The target is a putative MerR family transcriptional regulator from Actinomycetes.

Target sequence: MRLKELAATSETSVASIKYYLREGLLPPGRAVNARLAEYDDSHVRRLMLIAALRGIIGASIEDIAALLRRVDDPDTALFDVLGDAQLLGLGLPPSWAGPAATDRAAGTEPAVVTALMEERGWSGEAHAVRAALSEHVARMQALNIPIAPDLLSVYADAADSVAGRDLGRLAATESRDEAVLFTAVGVHSFGGLLTRLVAVAQAAYAERSTQGPR

Starting binder sequence: GDNDYRRFERRLKFAKALRKFAQENGISEDDFLKIIDFFQKNVFRSNISIEEAKEKLREFLKANGMDDLIDPLLDFLDDFFDDFDDDFFDDMRR

Structure prediction before any mutation:
Amino acid sequence: MRLKELAATSETSVASIKYYLREGLLPPGRAVNARLAEYDDSHVRRLMLIAALRGIIGASIEDIAALLRRVDDPDTALFDVLGDAQLLGLGLPPSWAGPAATDRAAGTEPAVVTALMEERGWSGEAHAVRAALSEHVARMQALNIPIAPDLLSVYADAADSVAGRDLGRLAATESRDEAVLFTAVGVHSFGGLLTRLVAVAQAAYAERSTQGPR
Amino acid sequence: GDNDYRRFERRLKFAKALRKFAQENGISEDDFLKIIDFFQKNVFRSNISIEEAKEKLREFLKANGMDDLIDPLLDFLDDFFDDFDDDFFDDMRR
């Protein structure tokens, strides 16, 4: 497809597409001649990914460029790139990714997180989002917000319930760009859904307690 | 690490093959997602054999009114794992 059709199909302005080409976020089209390039569905998928990361997640152009560099690196496994996508979906920077994130988690992980990971059989899957969980729990402990082991287990059961269908939905994706988009938007959107459902349920229980029996 | 990468890739390959099978056999997207959820909860991260996994799958399908899918899905599992080395199932589930 030509540039105007690409812009229409991806719902991205020609000016933005030209900017992404200059910054290396969008690969060049196939040259037809000195003035014309042809684009394909991979360009549409890339533009959709950029739009989601900017518009839904609110990631900076710098963070998007760092992610796309890893997406385009054939030596970076899909598993690791999807971890990067999860971090962005949580609102965390890409600097949490890779070996430094693993070392950070190992050095500062609360014992309750280590025990949870082992109990659930989540152990041995060192990942940037494990480091994010550990930092969050450590922050709660530093603020004297208590996490009873049975309460943590209830939250882990809920997480296990909602996480069980992610693999099936990933199976519908046909490229690294689509898998990254789905993962980042999925973490962001369903994370927001879960927290709001919990807040509604908490309010309902508080209302029931204050009304009492009549 | 490298084991996490290999395990994820095998699980995703299995899920993609199962999705294709489901589409070819008129299995709804919702039923496909229930079957994948079964594997994530009952097969992955467990020490069961492929034969134990098949028995649990049979029970799950009966319990969910999917009796007509038992033989096709068991045949799919046999066909899928026959295409790979003997370690594929164990590497996928661990």

All structures and binding effects here are inferred by computation, not observed.

The first mutant changes binder phenylalanine 8 to tyrosine, lysine 16 to methionine and arginine 45 to tyrosine. In helix 1, Phe8 sits against target Leu78, Phe79, Leu82 and Leu170, while Lys16 hydrogen-bonds to the target backbone at Ala171 and Thr173. Loop residue Arg45 pairs with target Glu125. With these substitutions, the modelled complex seems far more loosely bound. No reliable pose emerges to divide the blame, and the starting design remains the parent sequence.

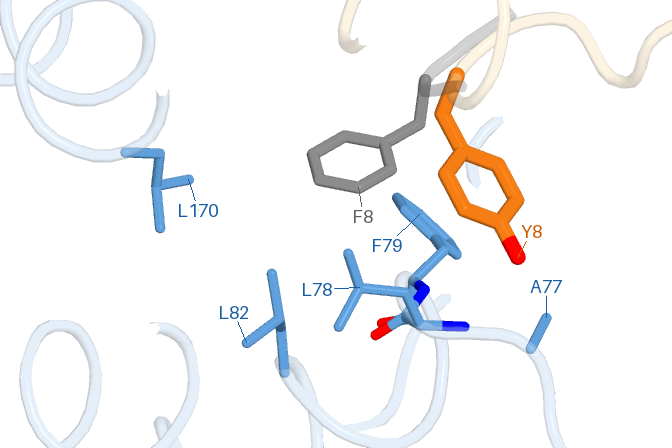
Phenylalanine 8 to tyrosine, overlaid on the earlier pose, with the old side chain gray, the new one orange and target residues, including Leu78, Phe79, Leu82 and Leu170, blue. Throughout, dashed lines are the polar contacts of just the one model drawn; a bond that most other predictions lack is treated as absent in the text.

Lysine 16 to tyrosine alone replaces the amine that bonds to the target backbone. Carrying it, the binder is predicted to attach much less firmly. Its placement is uncertain, but a bulky ring probably cannot reproduce the hydrogen bonds of a slender, flexible lysine.

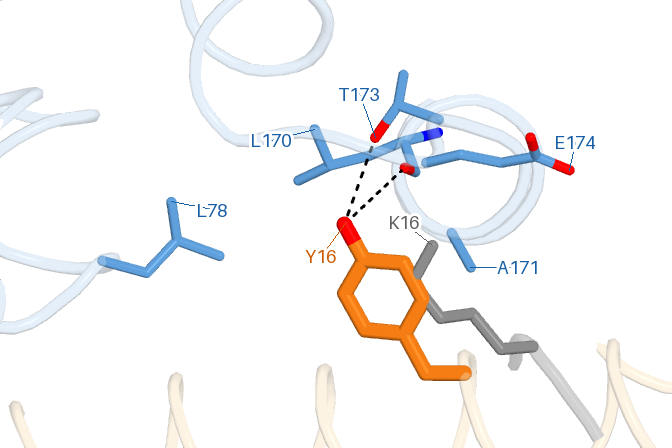
Lysine 16 to tyrosine, near target Leu170, Ala171 and Thr173.

Tyrosine 5 to lysine alters a helix 1 residue resting on target Ala77. The predicted effect on binding is favorable. Lys5 keeps that contact, reaches target Phe79 and forms a salt bridge with target Asp80, while binder Arg45 switches from target Glu125 to Asp160. The added charge pair plausibly explains the gain, and Lys5 enters the parent sequence.

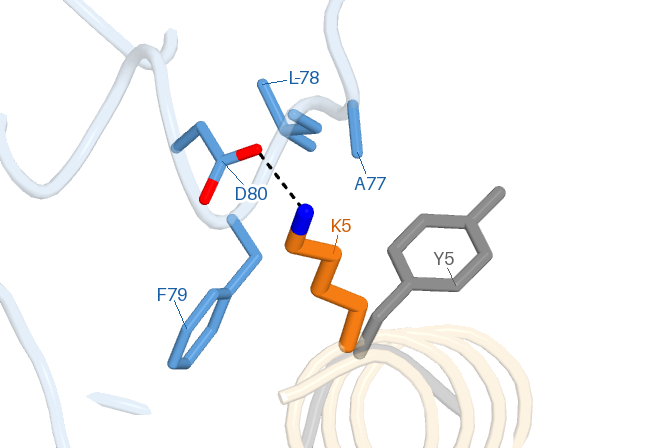
Tyrosine 5 to lysine, beside target Ala77, Phe79 and Asp80.

The next mutant combines arginine 7 to serine, leucine 12 to isoleucine, aspartate 30 to alanine and phenylalanine 44 to tyrosine. Leu12, in helix 1, lies against target Leu167 and Leu170; the others only graze target Glu125, Arg165 and Leu167, respectively. Predicted binding moves downward. Ile12 and Tyr44 keep similar contacts, Ser7 and Ala30 disengage, and binder Ala15 loses target Leu167. Several small losses may add up.

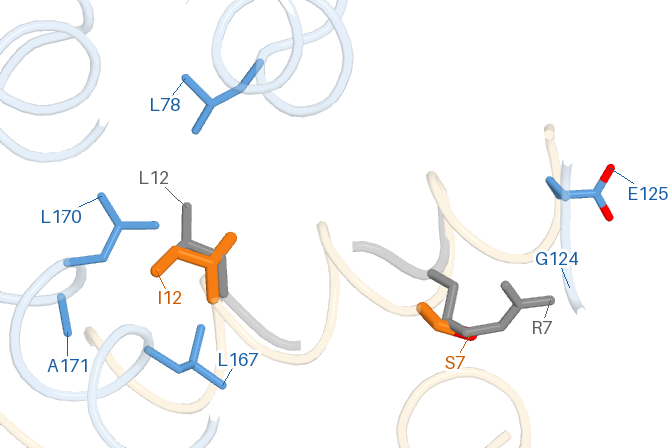
Leucine 12 to isoleucine and arginine 7 to serine, with target Glu125, Leu167 and Leu170.

Glycine 1 to serine changes the binder's N-terminus, which has no lasting target contact. Predicted binding is on par with the parent sequence. Serine likewise stays free of the target, probably explaining the indifference, and is not kept.

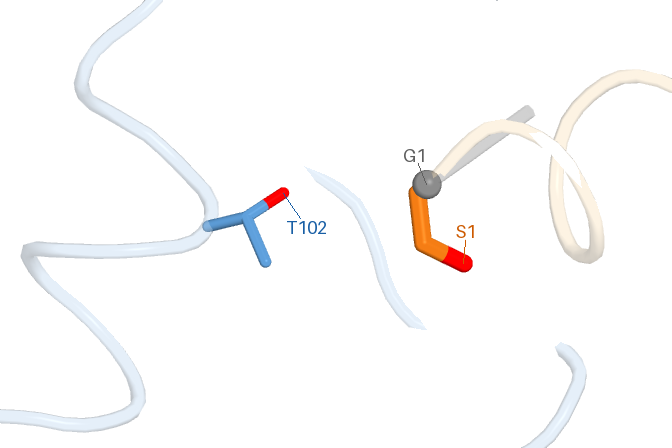
Glycine 1 to serine, with target Thr102.

Glutamate 9 to arginine, arginine 11 to leucine and leucine 12 to proline all fall in helix 1. Glu9 brushes target Ala77, Arg11 skims target Glu125 and Leu167, and Leu12 meets target Leu167 and Leu170. With these substitutions, the modelled complex seems far more loosely bound. There is no dependable pose. Proline may disrupt the helix, though its effect is not isolated.

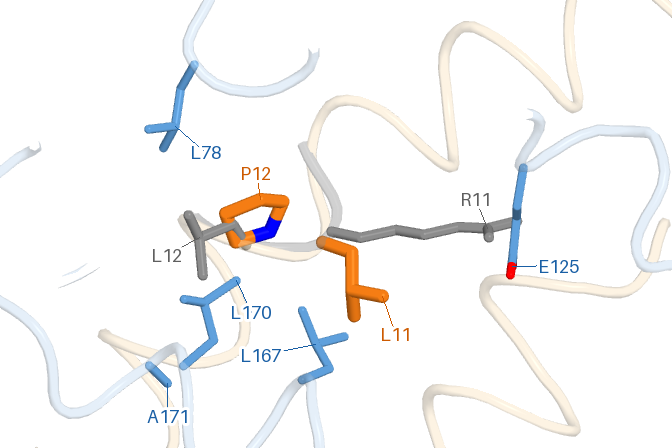
Leucine 12 to proline and arginine 11 to leucine, overlaid on the earlier pose near target Glu125, Leu167 and Leu170.

Phenylalanine 32 to serine removes a helix 2 ring lying over target Gly168. The binder is expected to attach about as firmly. Ser32 makes no stable contact, binder Leu33 loses target Arg165, and binder Leu12 gains target Ala171. The ring appears dispensable here, but the parent sequence stays unchanged.

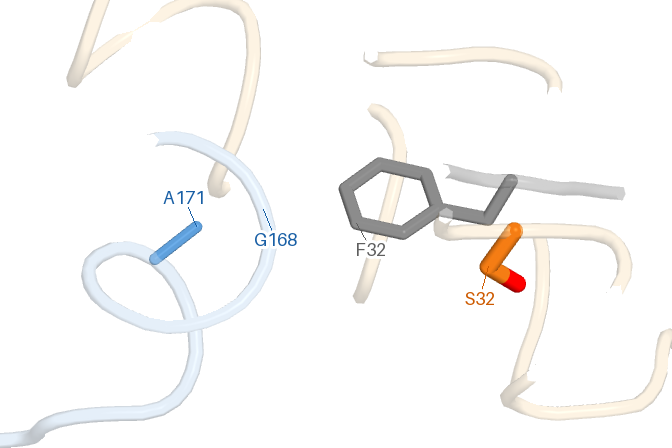
Phenylalanine 32 to serine, near target Gly168 and Ala171.

Phenylalanine 8 to leucine and leucine 12 to valine come with glutamine 40 to arginine. The first two face the target's leucine-rich patch, and Gln40, in helix 2, touches target Gly164 and Leu167. The computed call on binding is unfavorable. Leu8 retains only target Phe79, and Val12 scarcely reaches target Leu78 and Leu167. Arg40 gains a salt bridge and backbone hydrogen bond with target Asp160, which apparently cannot offset the lost hydrophobic coverage.

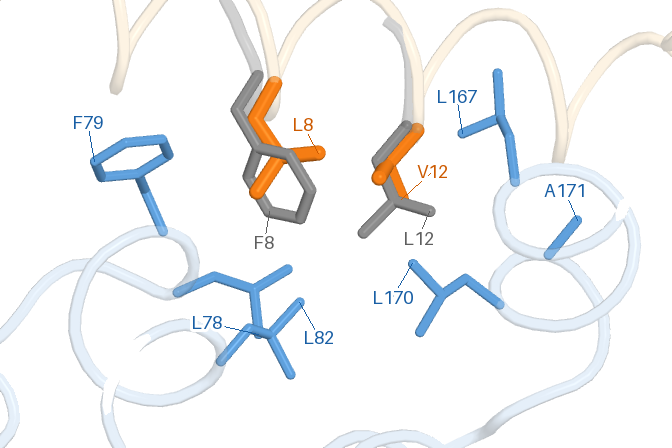
Phenylalanine 8 to leucine and leucine 12 to valine, with target Leu78, Phe79, Leu167 and Leu170.

Another mutant changes arginine 19 to leucine, phenylalanine 32 to tyrosine and lysine 34 to aspartate. Arg19, in helix 1, leans on target Ala171 and Ala172; in helix 2, Phe32 covers target Gly168 and Lys34 grazes target Arg165. Predicted binding moves upward. Leu19 keeps target Ala172, Tyr32 hydrogen-bonds to the target backbone at Gly168, and Asp34 forms a salt bridge with target Arg165. Replacing a like charge with an opposite one may help, though no substitution is isolated. All three are carried forward.

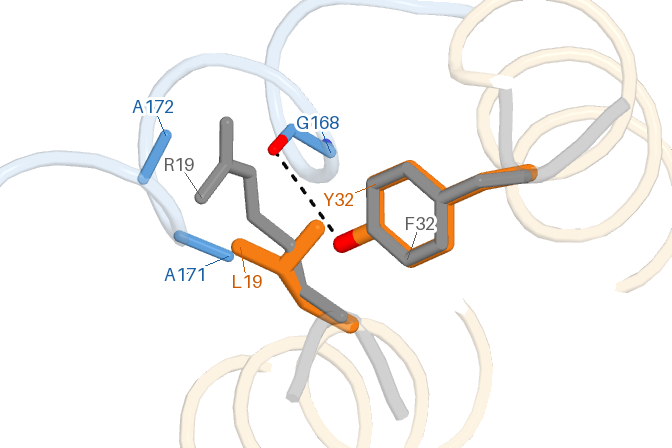
Arginine 19 to leucine and phenylalanine 32 to tyrosine, beside target Gly168, Ala171 and Ala172.

Glycine 1 to serine returns with glutamine 23 to lysine, aspartate 37 to alanine and lysine 41 to arginine. Gly1 now brushes target Glu125 and His127, and Gln23 is off the interface. In helix 2, Asp37 meets target Gly164 and Lys41 bonds to the target backbone at Asp160. This is predicted to be a better binder than the parent sequence. Arg41 adds a salt bridge to target Asp160 and a hydrogen bond to the backbone of target Ser161. Ala37 keeps its contact, while Ser1 and Lys23 hold none. The arginine's broader bonding and the removal of a nearby acid may both contribute. All four are kept.

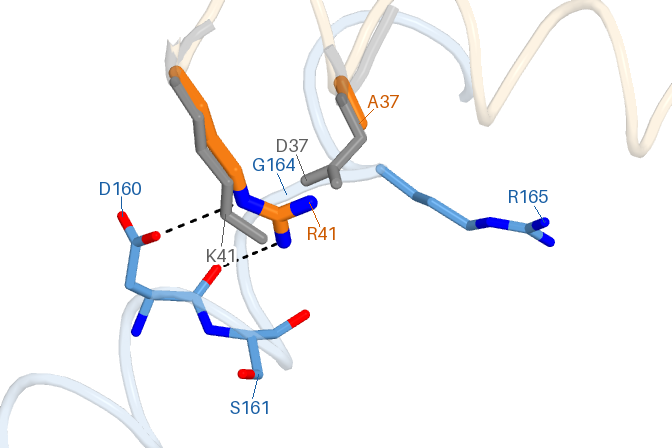
Lysine 41 to arginine and aspartate 37 to alanine, with target Asp160, Ser161 and Gly164.

Lysine 16 to glutamate, aspartate 34 to tryptophan, glutamine 40 to histidine and phenylalanine 44 to leucine come together. Lys16 bonds to the target backbone, Asp34 pairs with target Arg165, and Gln40 and, faintly, Phe44 touch target Leu167. The modelled complex seems far more loosely bound. Glu16 loses the hydrogen bonds, Trp34 loses the salt bridge, His40 shifts to target Gly164, and Leu44 stays marginal. The polar losses are a likely cause, since a carboxylate cannot donate hydrogen bonds to backbone carbonyls.

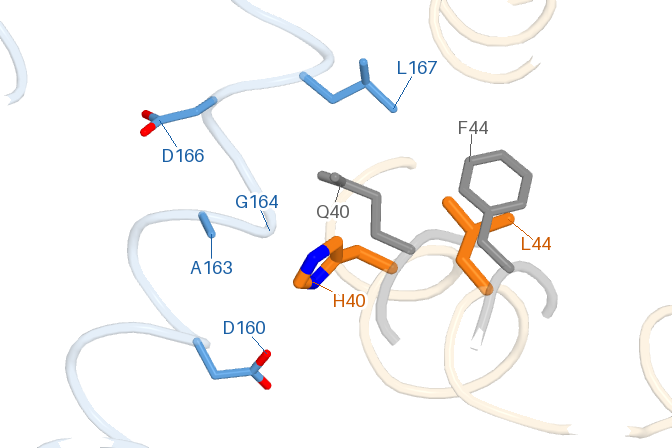
Glutamine 40 to histidine and phenylalanine 44 to leucine, near target Gly164 and Leu167.

Isoleucine 70 to valine trims a helix 4 residue away from the interface. The binder is predicted to attach with similar firmness. Valine is also out of the target's reach, presumably why little changes, and is not retained.

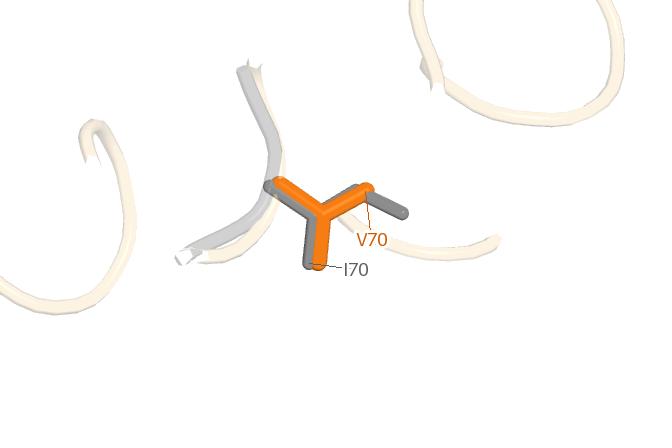
Isoleucine 70 to valine, with no target residue close enough to draw.

Leucine 33 to methionine affects a helix 2 residue nestled against target Arg165, Gly168 and Arg169. The predicted effect on binding is unfavorable. Met33 loses target Arg165, although that contact also lapses in neutral mutants. In addition, binder Asp30 loses its salt bridge to that arginine and binder Ala37 leaves target Gly164, suggesting that branched leucine seats the helix better.

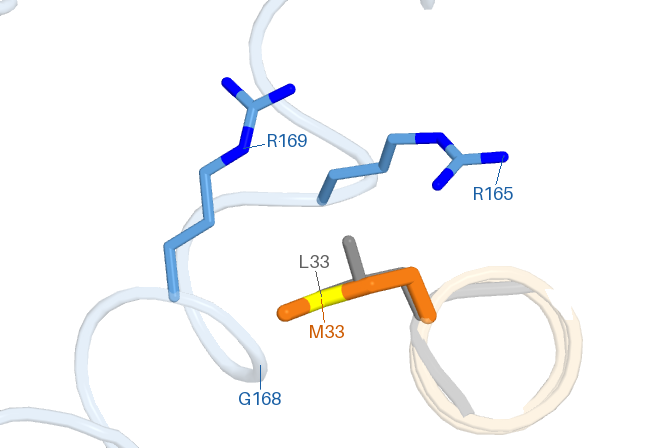
Leucine 33 to methionine, against target Arg165, Gly168 and Arg169.

Phenylalanine 8 to leucine recurs with leucine 12 to lysine and tyrosine 32 to methionine. Phe8 fills its hydrophobic patch, Leu12 touches target Leu170 and Ala171, and Tyr32 covers target Gly168. Predicted binding moves sharply downward. Leu8 again holds only target Phe79, Lys12 lies against target Leu78 and Ala171, Met32 disengages, and binder Lys16 loses its hydrogen bonds. An underfilled patch with a charge beside it probably unsettles helix 1.

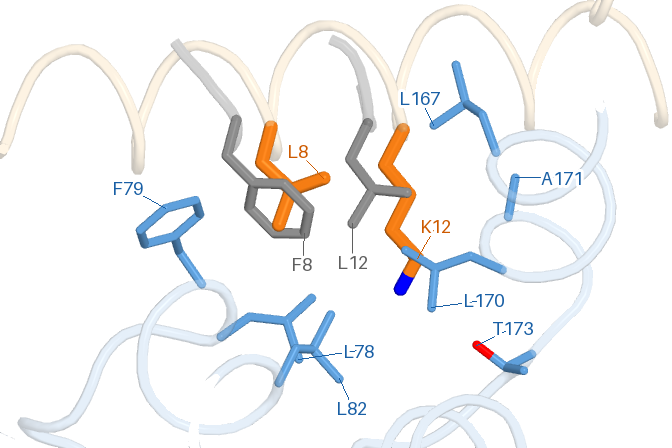
Phenylalanine 8 to leucine and leucine 12 to lysine, with target Leu78, Phe79, Leu170 and Ala171.

Leucine 19 to tyrosine, tyrosine 32 to phenylalanine, alanine 37 to glycine and arginine 94 to glutamate replace residues touching target Ala172, Gly168, Gly164 and, lightly, Ser123, respectively. This is predicted to be a much poorer binder than the parent sequence. Both rings keep those contacts, Gly37's weakens, terminal Glu94 has none, and binder Arg41 loses its bond to the backbone of target Asp160. Glycine may loosen helix 2, but the contacts do not clearly explain so large a drop.

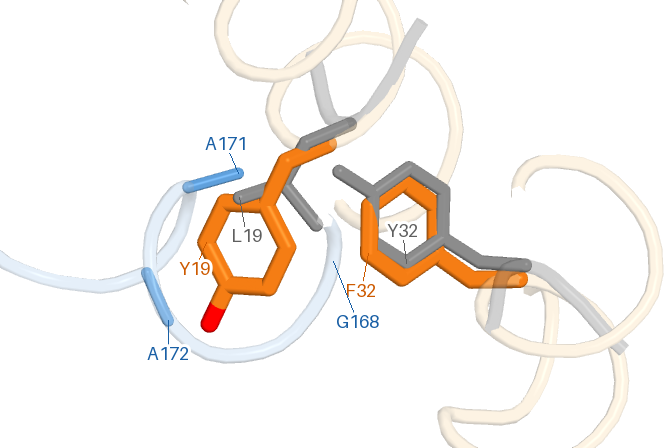
Leucine 19 to tyrosine and tyrosine 32 to phenylalanine, near target Gly168, Ala171 and Ala172.

The best design, predicted to bind far better than the start and with a confidently modelled interface, carries Ser1, Lys5, Leu19, Lys23, Tyr32, Asp34, Ala37 and Arg41.

Final binder sequence: SDNDKRRFERRLKFAKALLKFAKENGISEDDYLDIIAFFQRNVFRSNISIEEAKEKLREFLKANGMDDLIDPLLDFLDDFFDDFDDDFFDDMRR

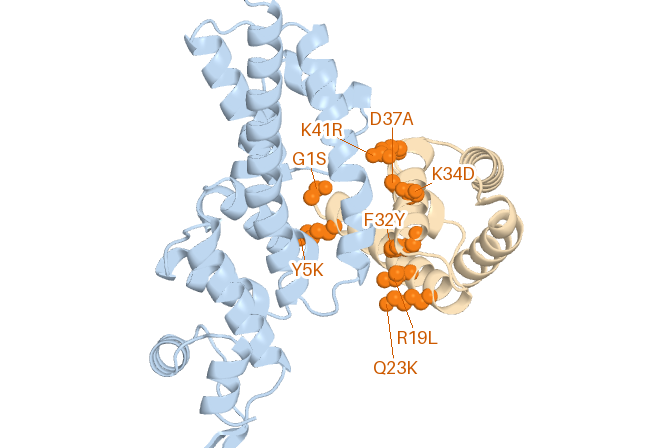
The final complex, with the target pale blue, the binder pale orange and side chains that differ from the start as orange spheres.

On binder helix 1, the predictions favor phenylalanine at 8 and leucine at 12 over the hydrophobic surface around target Leu78, Phe79, Leu82 and Leu170. They also favor lysine at 5 for target Asp80 and lysine at 16 for the target backbone at Ala171 and Thr173. On helix 2, they favor leucine at 33, acids at 30 and 34 facing target Arg165, alanine at 37 and arginine at 41 facing target Asp160. Single substitutions support the choices at 5, 16 and 33; the rest depend on contacts and combined mutants. The predictions argue against replacing binder Lys16 or putting methionine at 33 and, less directly, against shrinking Phe8, placing charge or proline at 12, or putting glycine at 37.